# Antibody Fv mutations against a DUF4250 domain-containing protein

The starting design was an antibody Fv placed against a largely helical patch of a DUF4250 domain-containing protein from the Terrabacteria group.

Target: MDNNKLKTMDPFMLLSIVNMKLRDFYSNLDDYCEDIGVDKELLKERLLTVGYKYDGETNSFVSL

Starting design: VH: QVQLLESGGGLVQPGGSLRLSCAASGFTFSDYDMSWVRQAPGKGLEWVSGIFPEVGVTYYADSVKGRFTISRDNSKNTLYLQMNSLRAEDTAVYYCARESYRRGTGDPGGYWGQGTLVTVSS VL: QSVLTQPPSASGTPGQRVTISCSGSSSNSGRYTFSWYQQLPGTAPKLLIYKNNNRPSGVPDRFSGSKSGTSASLAISGLQSEDEADYYCSAIDIDDTHPVFGGGTKLTVL

Predicted complex (target, then binder):
Amino acid sequence: MDNNKLKTMDPFMLLSIVNMKLRDFYSNLDDYCEDIGVDKELLKERLLTVGYKYDGETNSFVSL
Amino acid sequence: QVQLLESGGGLVQPGGSLRLSCAASGFTFSDYDMSWVRQAPGKGLEWVSGIFPEVGVTYYADSVKGRFTISRDNSKNTLYLQMNSLRAEDTAVYYCARESYRRGTGDPGGYWGQGTLVTVSS
Amino acid sequence: QSVLTQPPSASGTPGQRVTISCSGSSSNSGRYTFSWYQQLPGTAPKLLIYKNNNRPSGVPDRFSGSKSGTSASLAISGLQSEDEADYYCSAIDIDDTHPVFGGGTKLTVL
């Protein structure tokens, strides 16, 4: 996973991968993005285009 | 307690089709990614396919891509594997699995059914 | 793609300590989370170790797991004849979407 894949991957596949990693391995989005080396704001923008927003209480991207 | 029970295995000729089912209980099925893992006779474990919970996104090992279709019915707590264009090398015990642990829950993951045998032979 | 390498066989006598290695590829990020499975003859795999070194409920404490870099080790102390089985490591790297399995190690208790 890198910033190029954030731009080009199917957004529902991206959603599924990110939520799986947050669920299983990371306590928050910042730690995930730092460890994987991706731009947090680019990720948030990409998933917003398909109606998903990060929710810190569930530590996941949830539908609007 | 988590339980997974596979069914639908059997003897089929090369080029044939077969549909496997996995009945799940003891957990909220719709919240979990699920997978199929197979083991050819006398061989090791090979991951075959997975399905994510959020939007039902599917993914496959290269050896089965285009021939196998994973699906789920959350209302029936059931995972499926549709196997088409079967080959001799698809002969294996097929396991239904909920593999991943859950961070912060004490749930270890690694739950497997007892498997169902698929034999592809003339 | 991750590749996990295990020795094809291992052996010990009752009461001994035996270790089984699992070596990951250095081509990934190297941040693996390892699991270990025991497969007794004619049965489904059973989870022994998850998250590198945790035992699920019901697994005896003579089974232990450890991780060093891209490699993992399963240790079995106080070896018993019923420990004769196939042992598989499984790992998921930070970049992986699903776990991969080692080729398995057949443990013989002499």

Numbering runs sequentially along each chain rather than following an antibody scheme. Every structure and binding effect described here was predicted by computation, not measured.

Heavy-chain CDR-H2 covered target F12, M13, S16 and M20, while CDR-H3 lay along target R23 to S27. Heavy-chain D33 formed a salt bridge with target R23. The light chain touched target I17, F25, D35 and I36, and its CDR-L3 backbone hydrogen-bonded to target K21.

## Heavy-chain V55T and R103P

Heavy-chain V55, resting on target F12, became threonine. Heavy-chain R103, which lay along target D24 to S27 and hydrogen-bonded to the Y26 backbone, became proline. Computed binding went up, and this design became the current lead.

T55 touched target F12 and L15 and hydrogen-bonded to S16, while P103 sat against R23 and D24. Threonine adds a hydroxyl at about valine's size, and proline may have stiffened CDR-H3. Either could account for the gain.

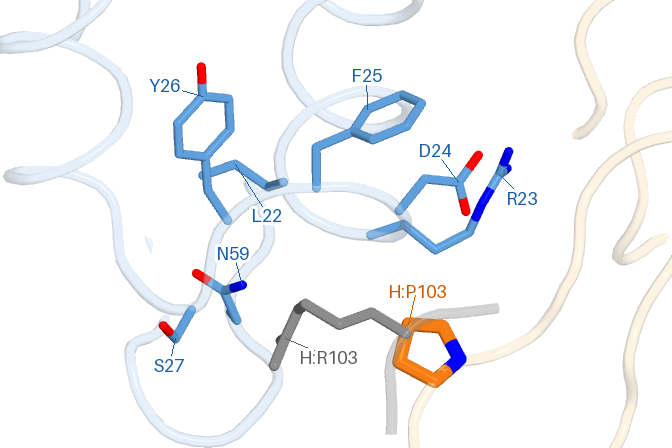
Heavy-chain R103P near target R23 to S27, with the old side chain gray, the new one orange and target residues blue. Each close-up shows one of several predicted models, with close polar atoms joined by dashes; the text counts only contacts that most of the models share.

## Heavy-chain T55E and light-chain T33Q

T55E replaced the threonine touching target F12, L15 and S16, and T33Q changed a CDR-L1 residue resting on target F25. The modelled interaction got weaker.

E55 found no stable partner, although heavy-chain E54 took over L15 and S16. Q33 kept F25 and hydrogen-bonded to the target D24 backbone. A long, charged side chain may fit position 55 poorly.

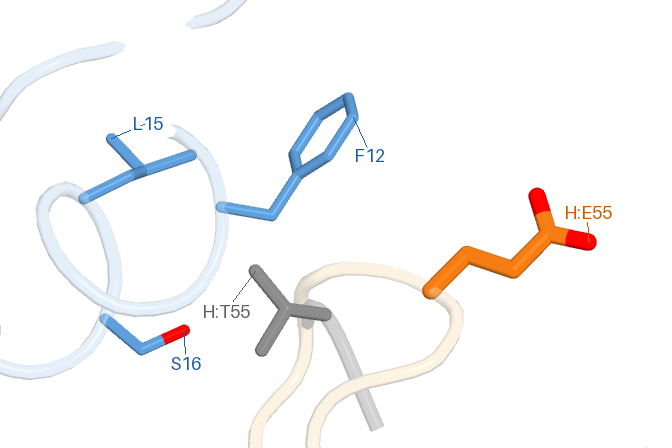
Heavy-chain T55E beside target F12, L15 and S16.

## Light-chain R31K and T97I

Light-chain R31 had a salt bridge and a backbone hydrogen bond with target D35, and light-chain T97 leaned on target I17. The calculation favored R31K with T97I, and both were carried forward.

K31 retained the salt bridge, and I97 stayed on I17. Isoleucine plausibly matches that nonpolar neighbor better than threonine, though its effect was not isolated.

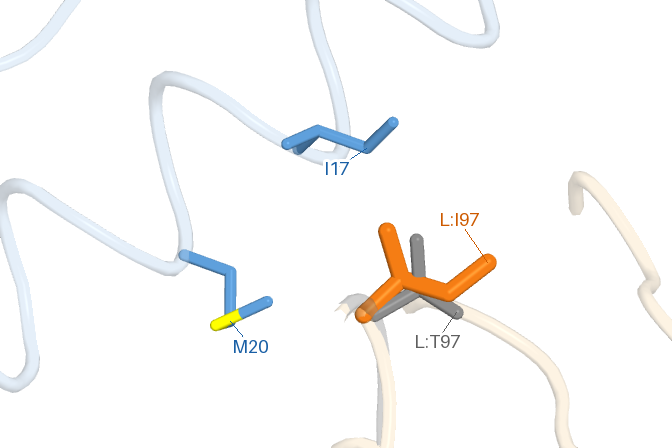
Light-chain T97I beside target I17 and M20.

## Heavy-chain D33Y and P103K

D33Y replaced the acid paired with target R23, and P103K replaced the proline against target R23 and D24. Computed binding fell sharply.

Y33 rested on target M20, and K103 hydrogen-bonded to the Y26 backbone. These contacts apparently could not make up for losing the salt bridge and the proline together.

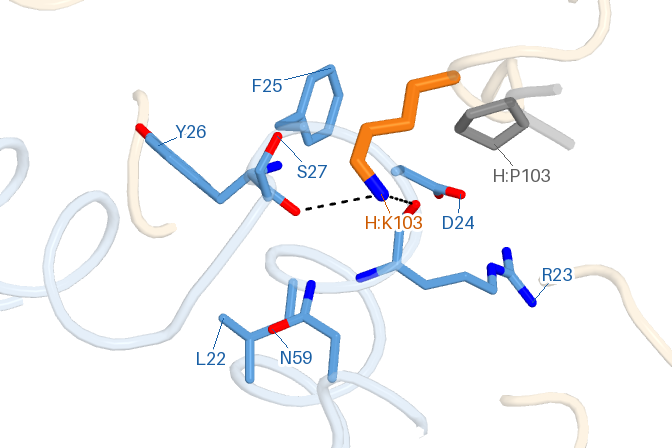
Heavy-chain P103K near target R23 to S27.

## Heavy-chain Y101F and light-chain I94M

Y101F removed the hydroxyl from a tyrosine that hydrogen-bonded to the target D24 backbone. I94M altered a residue nestled against target D35 and I36. The calculation disfavored the pair.

F101 lay against target D24 and F25 without the hydrogen bond. M94 kept its backbone bond to K21 and touched F25, Y26 and I36, but left D35. The lost bond or methionine's greater flexibility may have been the cost.

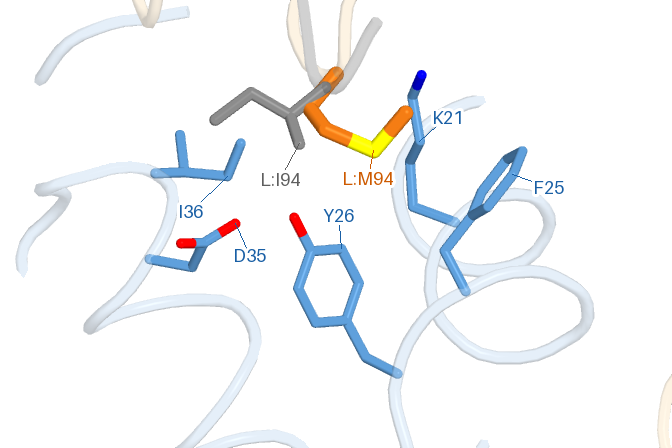
Light-chain I94M among target K21, F25, Y26, D35 and I36.

## Heavy-chain D33Q and light-chain D96E

D33Q neutralized the partner of target R23. D96E lengthened a residue whose backbone hydrogen-bonded to target K21. The modelled interaction became much weaker.

E96 kept its backbone bond, but Q33 offered R23 only a hydrogen bond, and heavy-chain R102 lost contact with R23. Together with D33Y, this suggested that the negative charge mattered, although both mutations had companions.

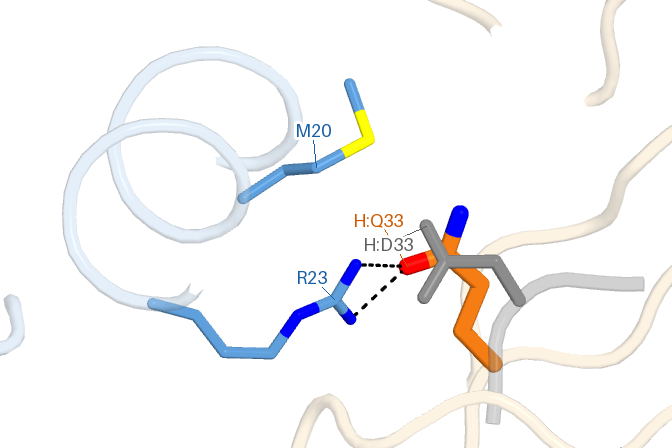
Heavy-chain D33Q beside target M20 and R23.

## Heavy-chain G104K

Heavy-chain G104, in CDR-H3, had no persistent target contact and was mutated to lysine. Computed binding rose, making this design the current lead.

K104 had no persistent contact either. However, heavy-chain R102 gained a salt bridge with target D24, while heavy-chain Y101 lost its bond to the D24 backbone. The benefit was probably indirect, with the loop settling differently once the flexible glycine was gone.

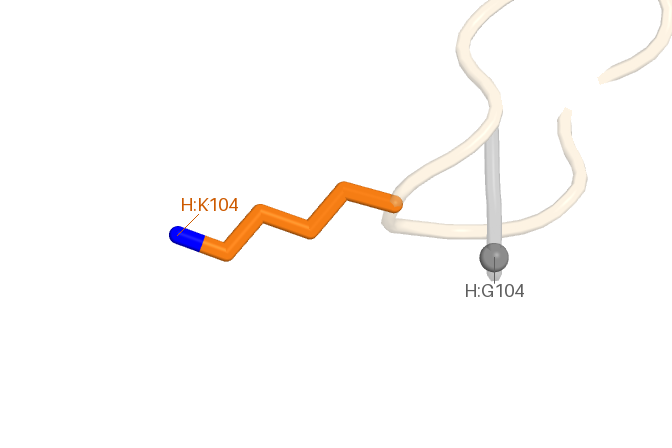
Heavy-chain G104K, with no target residue near enough to be drawn.

## Heavy-chain T55V and P103R

These mutations restored the starting residues in place of T55, on target L15 and S16, and P103, on target R23 and D24. The calculation strongly disfavored them.

V55 returned to target F12 with no bond to S16, and R103 again stretched along D24 to S27. Its broader reach apparently did not compensate for giving up the threonine and proline.

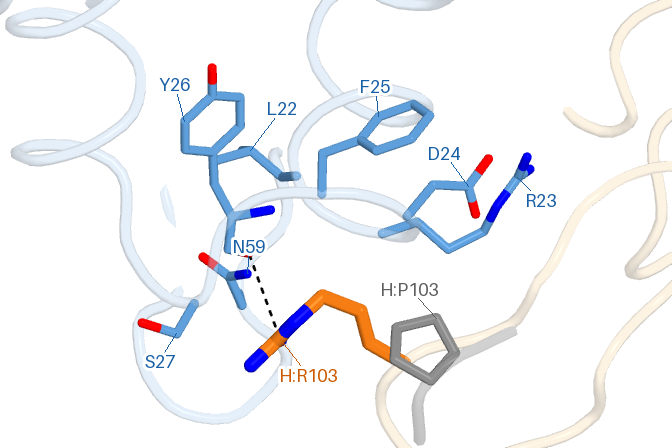
Heavy-chain P103R near target R23 to S27.

## Heavy-chain T55S and S100E

T55S removed a methyl group from the residue touching target L15 and S16. S100E placed an acid at a position that only grazed target R23 and D24. Computed binding dropped steeply.

The complex could not be modelled reliably, so the new contacts were unknown. Lost packing at position 55 and repulsion between E100 and target D24 remained conjectures.

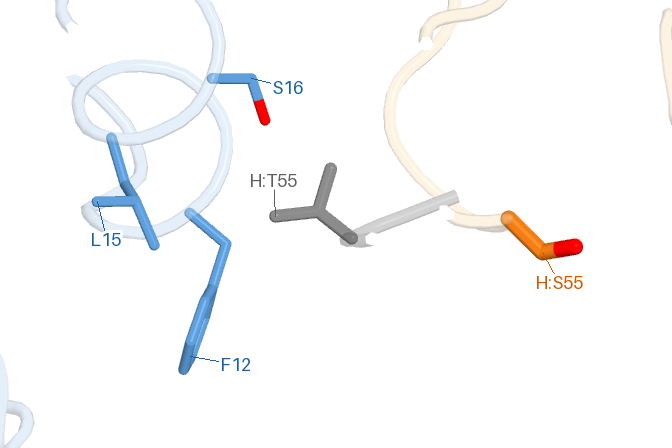
Heavy-chain T55S, laid onto the earlier design's pose, beside target F12, L15 and S16.

## Heavy-chain P103A

Heavy-chain P103, seated against target R23 and D24, was changed to alanine. The modelled interaction weakened.

A103 made no lasting target contact. This single mutation showed that proline contributed in its own right, probably through its ring's packing, its restraint of the backbone, or both.

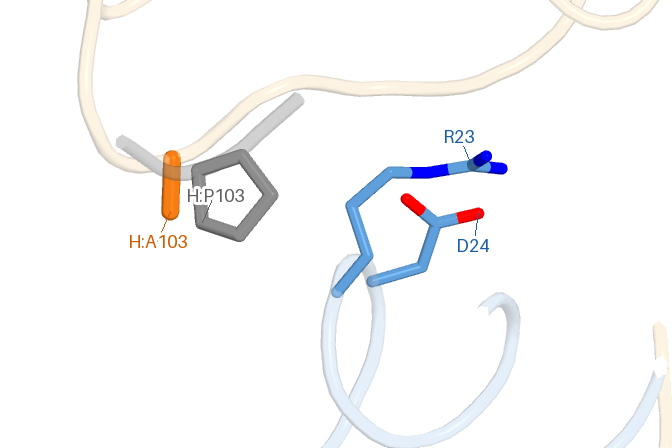
Heavy-chain P103A beside target R23 and D24.

## Heavy-chain R102K

Heavy-chain R102 lay against target R23, despite their like charges, and formed a salt bridge with target D24. With lysine in its place, computed binding went down by a large margin.

K102 only brushed those residues, and heavy-chain P103 lost R23. Positive charge alone was not enough. Arginine's flat guanidinium group can pack against another arginine while pairing with an acid, which may explain its advantage.

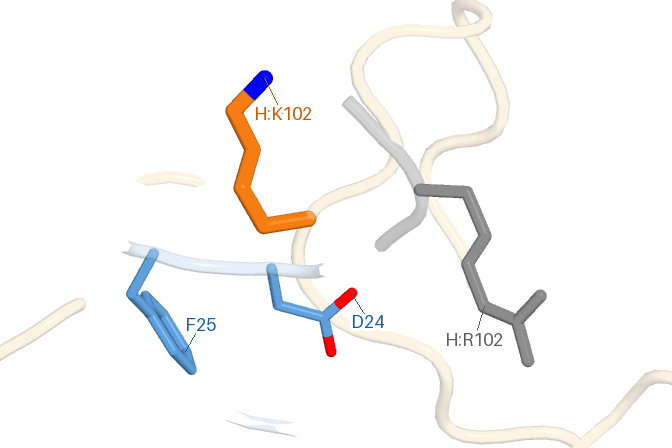
Heavy-chain R102K near target D24 and F25, with the old binder laid onto the new pose.

## Heavy-chain Y59S and Y101G

Two heavy-chain tyrosines were shortened: Y59, which grazed target M13, and Y101, which by now only grazed target D24. The modelled interaction was far weaker.

S59 had no stable contact, and the G101 backbone hydrogen-bonded to D24. Heavy-chain P103 lost target R23, and light-chain K31 traded its salt bridge with target D35 for a backbone bond. The rings may have supported the loops despite making little target contact.

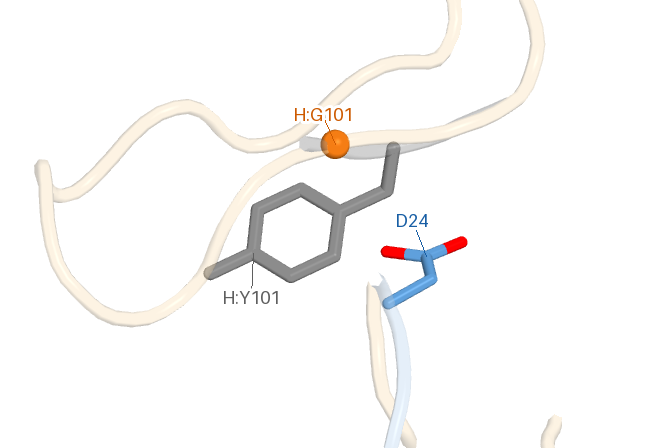
Heavy-chain Y101G beside target D24.

## Heavy-chain F52Y

F52Y added a hydroxyl to the CDR-H2 ring lying on target S16 and M20. It was heavily disfavored by the calculation.

No dependable pose emerged, so contacts could not explain the result. The site may lack room or a hydrogen-bond partner for the hydroxyl.

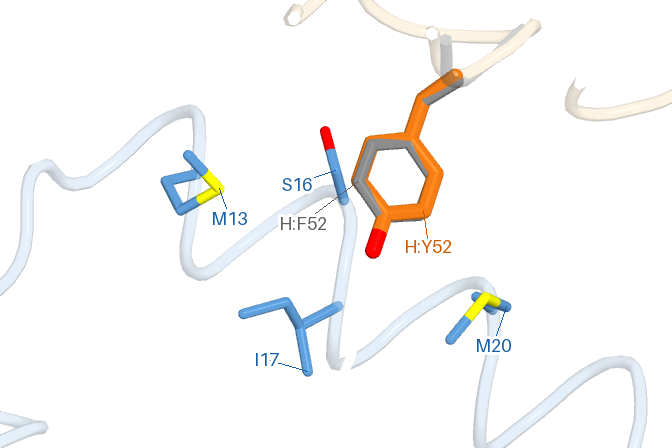
Heavy-chain F52Y among target M13, S16, I17 and M20.

## Heavy-chain Y101N and light-chain I97L

Y101N replaced the ring at the edge of target D24, and I97L changed the branching of the residue on target I17. Computed binding declined greatly.

N101 skimmed target D24 and F25, and L97 stayed on I17. Heavy-chain P103 again lost target R23, hinting at a shifted CDR-H3, but the contacts explained little of so large a drop.

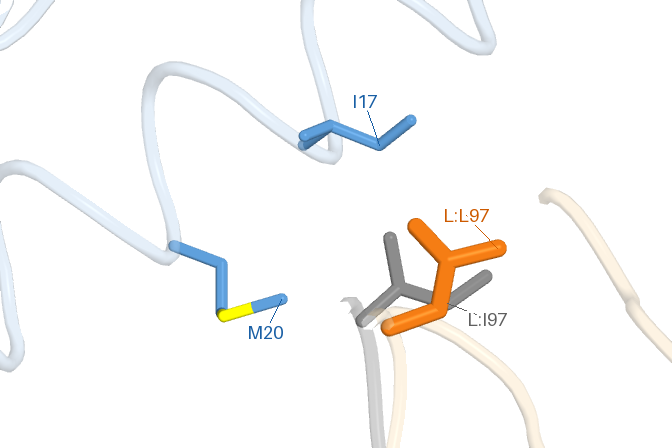
Light-chain I97L beside target I17 and M20.

## Heavy-chain R102K and light-chain I97P

R102K, at the arginine engaging target R23 and D24, was combined with I97P, at the isoleucine on target I17. The modelled interaction weakened greatly.

K102 held no stable contact, P97 only skimmed target I17 and M20, and light-chain K31 lost its salt bridge. R102K alone had been very costly, so the proline's share was unclear.

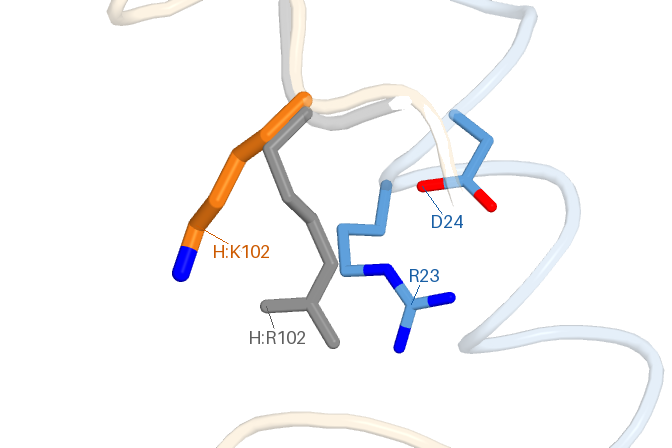
Heavy-chain R102K beside target R23 and D24.

## Heavy-chain Y59N and R102K

Y59N replaced the tyrosine grazing target M13, while R102K again replaced the arginine on target R23 and D24. The calculation strongly disfavored this design.

Neither new residue kept a lasting contact. Losing the arginine could account for the result, leaving the effect of Y59N unresolved.

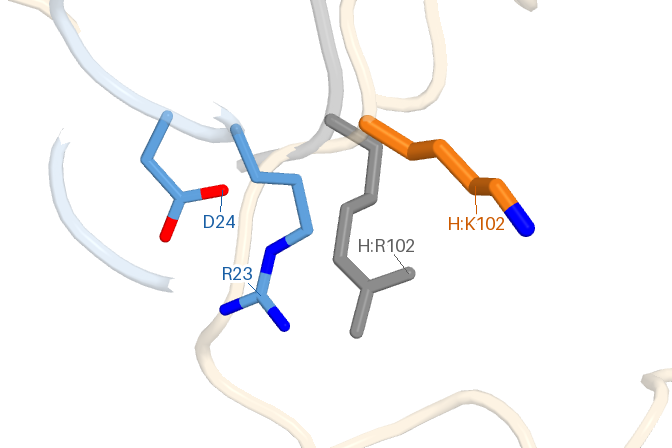
Heavy-chain R102K near target R23 and D24.

## The final design and what the target wants

The best design carried heavy-chain V55T, R103P and G104K with light-chain R31K and T97I. Its computed binding was far stronger than at the start, and its interface was modelled with confidence.

Final design: VH: QVQLLESGGGLVQPGGSLRLSCAASGFTFSDYDMSWVRQAPGKGLEWVSGIFPETGVTYYADSVKGRFTISRDNSKNTLYLQMNSLRAEDTAVYYCARESYRPKTGDPGGYWGQGTLVTVSS VL: QSVLTQPPSASGTPGQRVTISCSGSSSNSGKYTFSWYQQLPGTAPKLLIYKNNNRPSGVPDRFSGSKSGTSASLAISGLQSEDEADYYCSAIDIDDIHPVFGGGTKLTVL

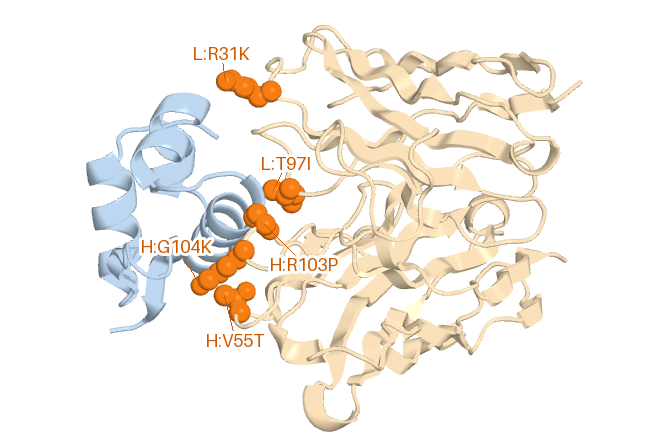
The whole final complex, with the target pale blue, the binder pale orange and side chains that differ from the start as orange spheres.

Around target R23 and D24, the predictions favored heavy-chain arginine at 102 and proline at 103, with lysine over glycine at the noncontacting position 104. Single mutations supported these choices, as they did phenylalanine at heavy-chain 52 against target S16 and M20.

Paired mutations gave less certain support to an acid at heavy-chain 33 for target R23, threonine at heavy-chain 55 for L15 and S16, and isoleucine at light-chain 97 for I17. The favored interface also kept a positive light-chain 31 at target D35, CDR-L3 backbone bonds to K21, and packing by heavy-chain V57 on F12 and M13 and by light-chain T33, I92 and I94 on F25 and I36.

The predictions argued against heavy-chain F52Y, R102K and P103A and, more tentatively, against neutralizing heavy-chain D33 or shortening heavy-chain Y101.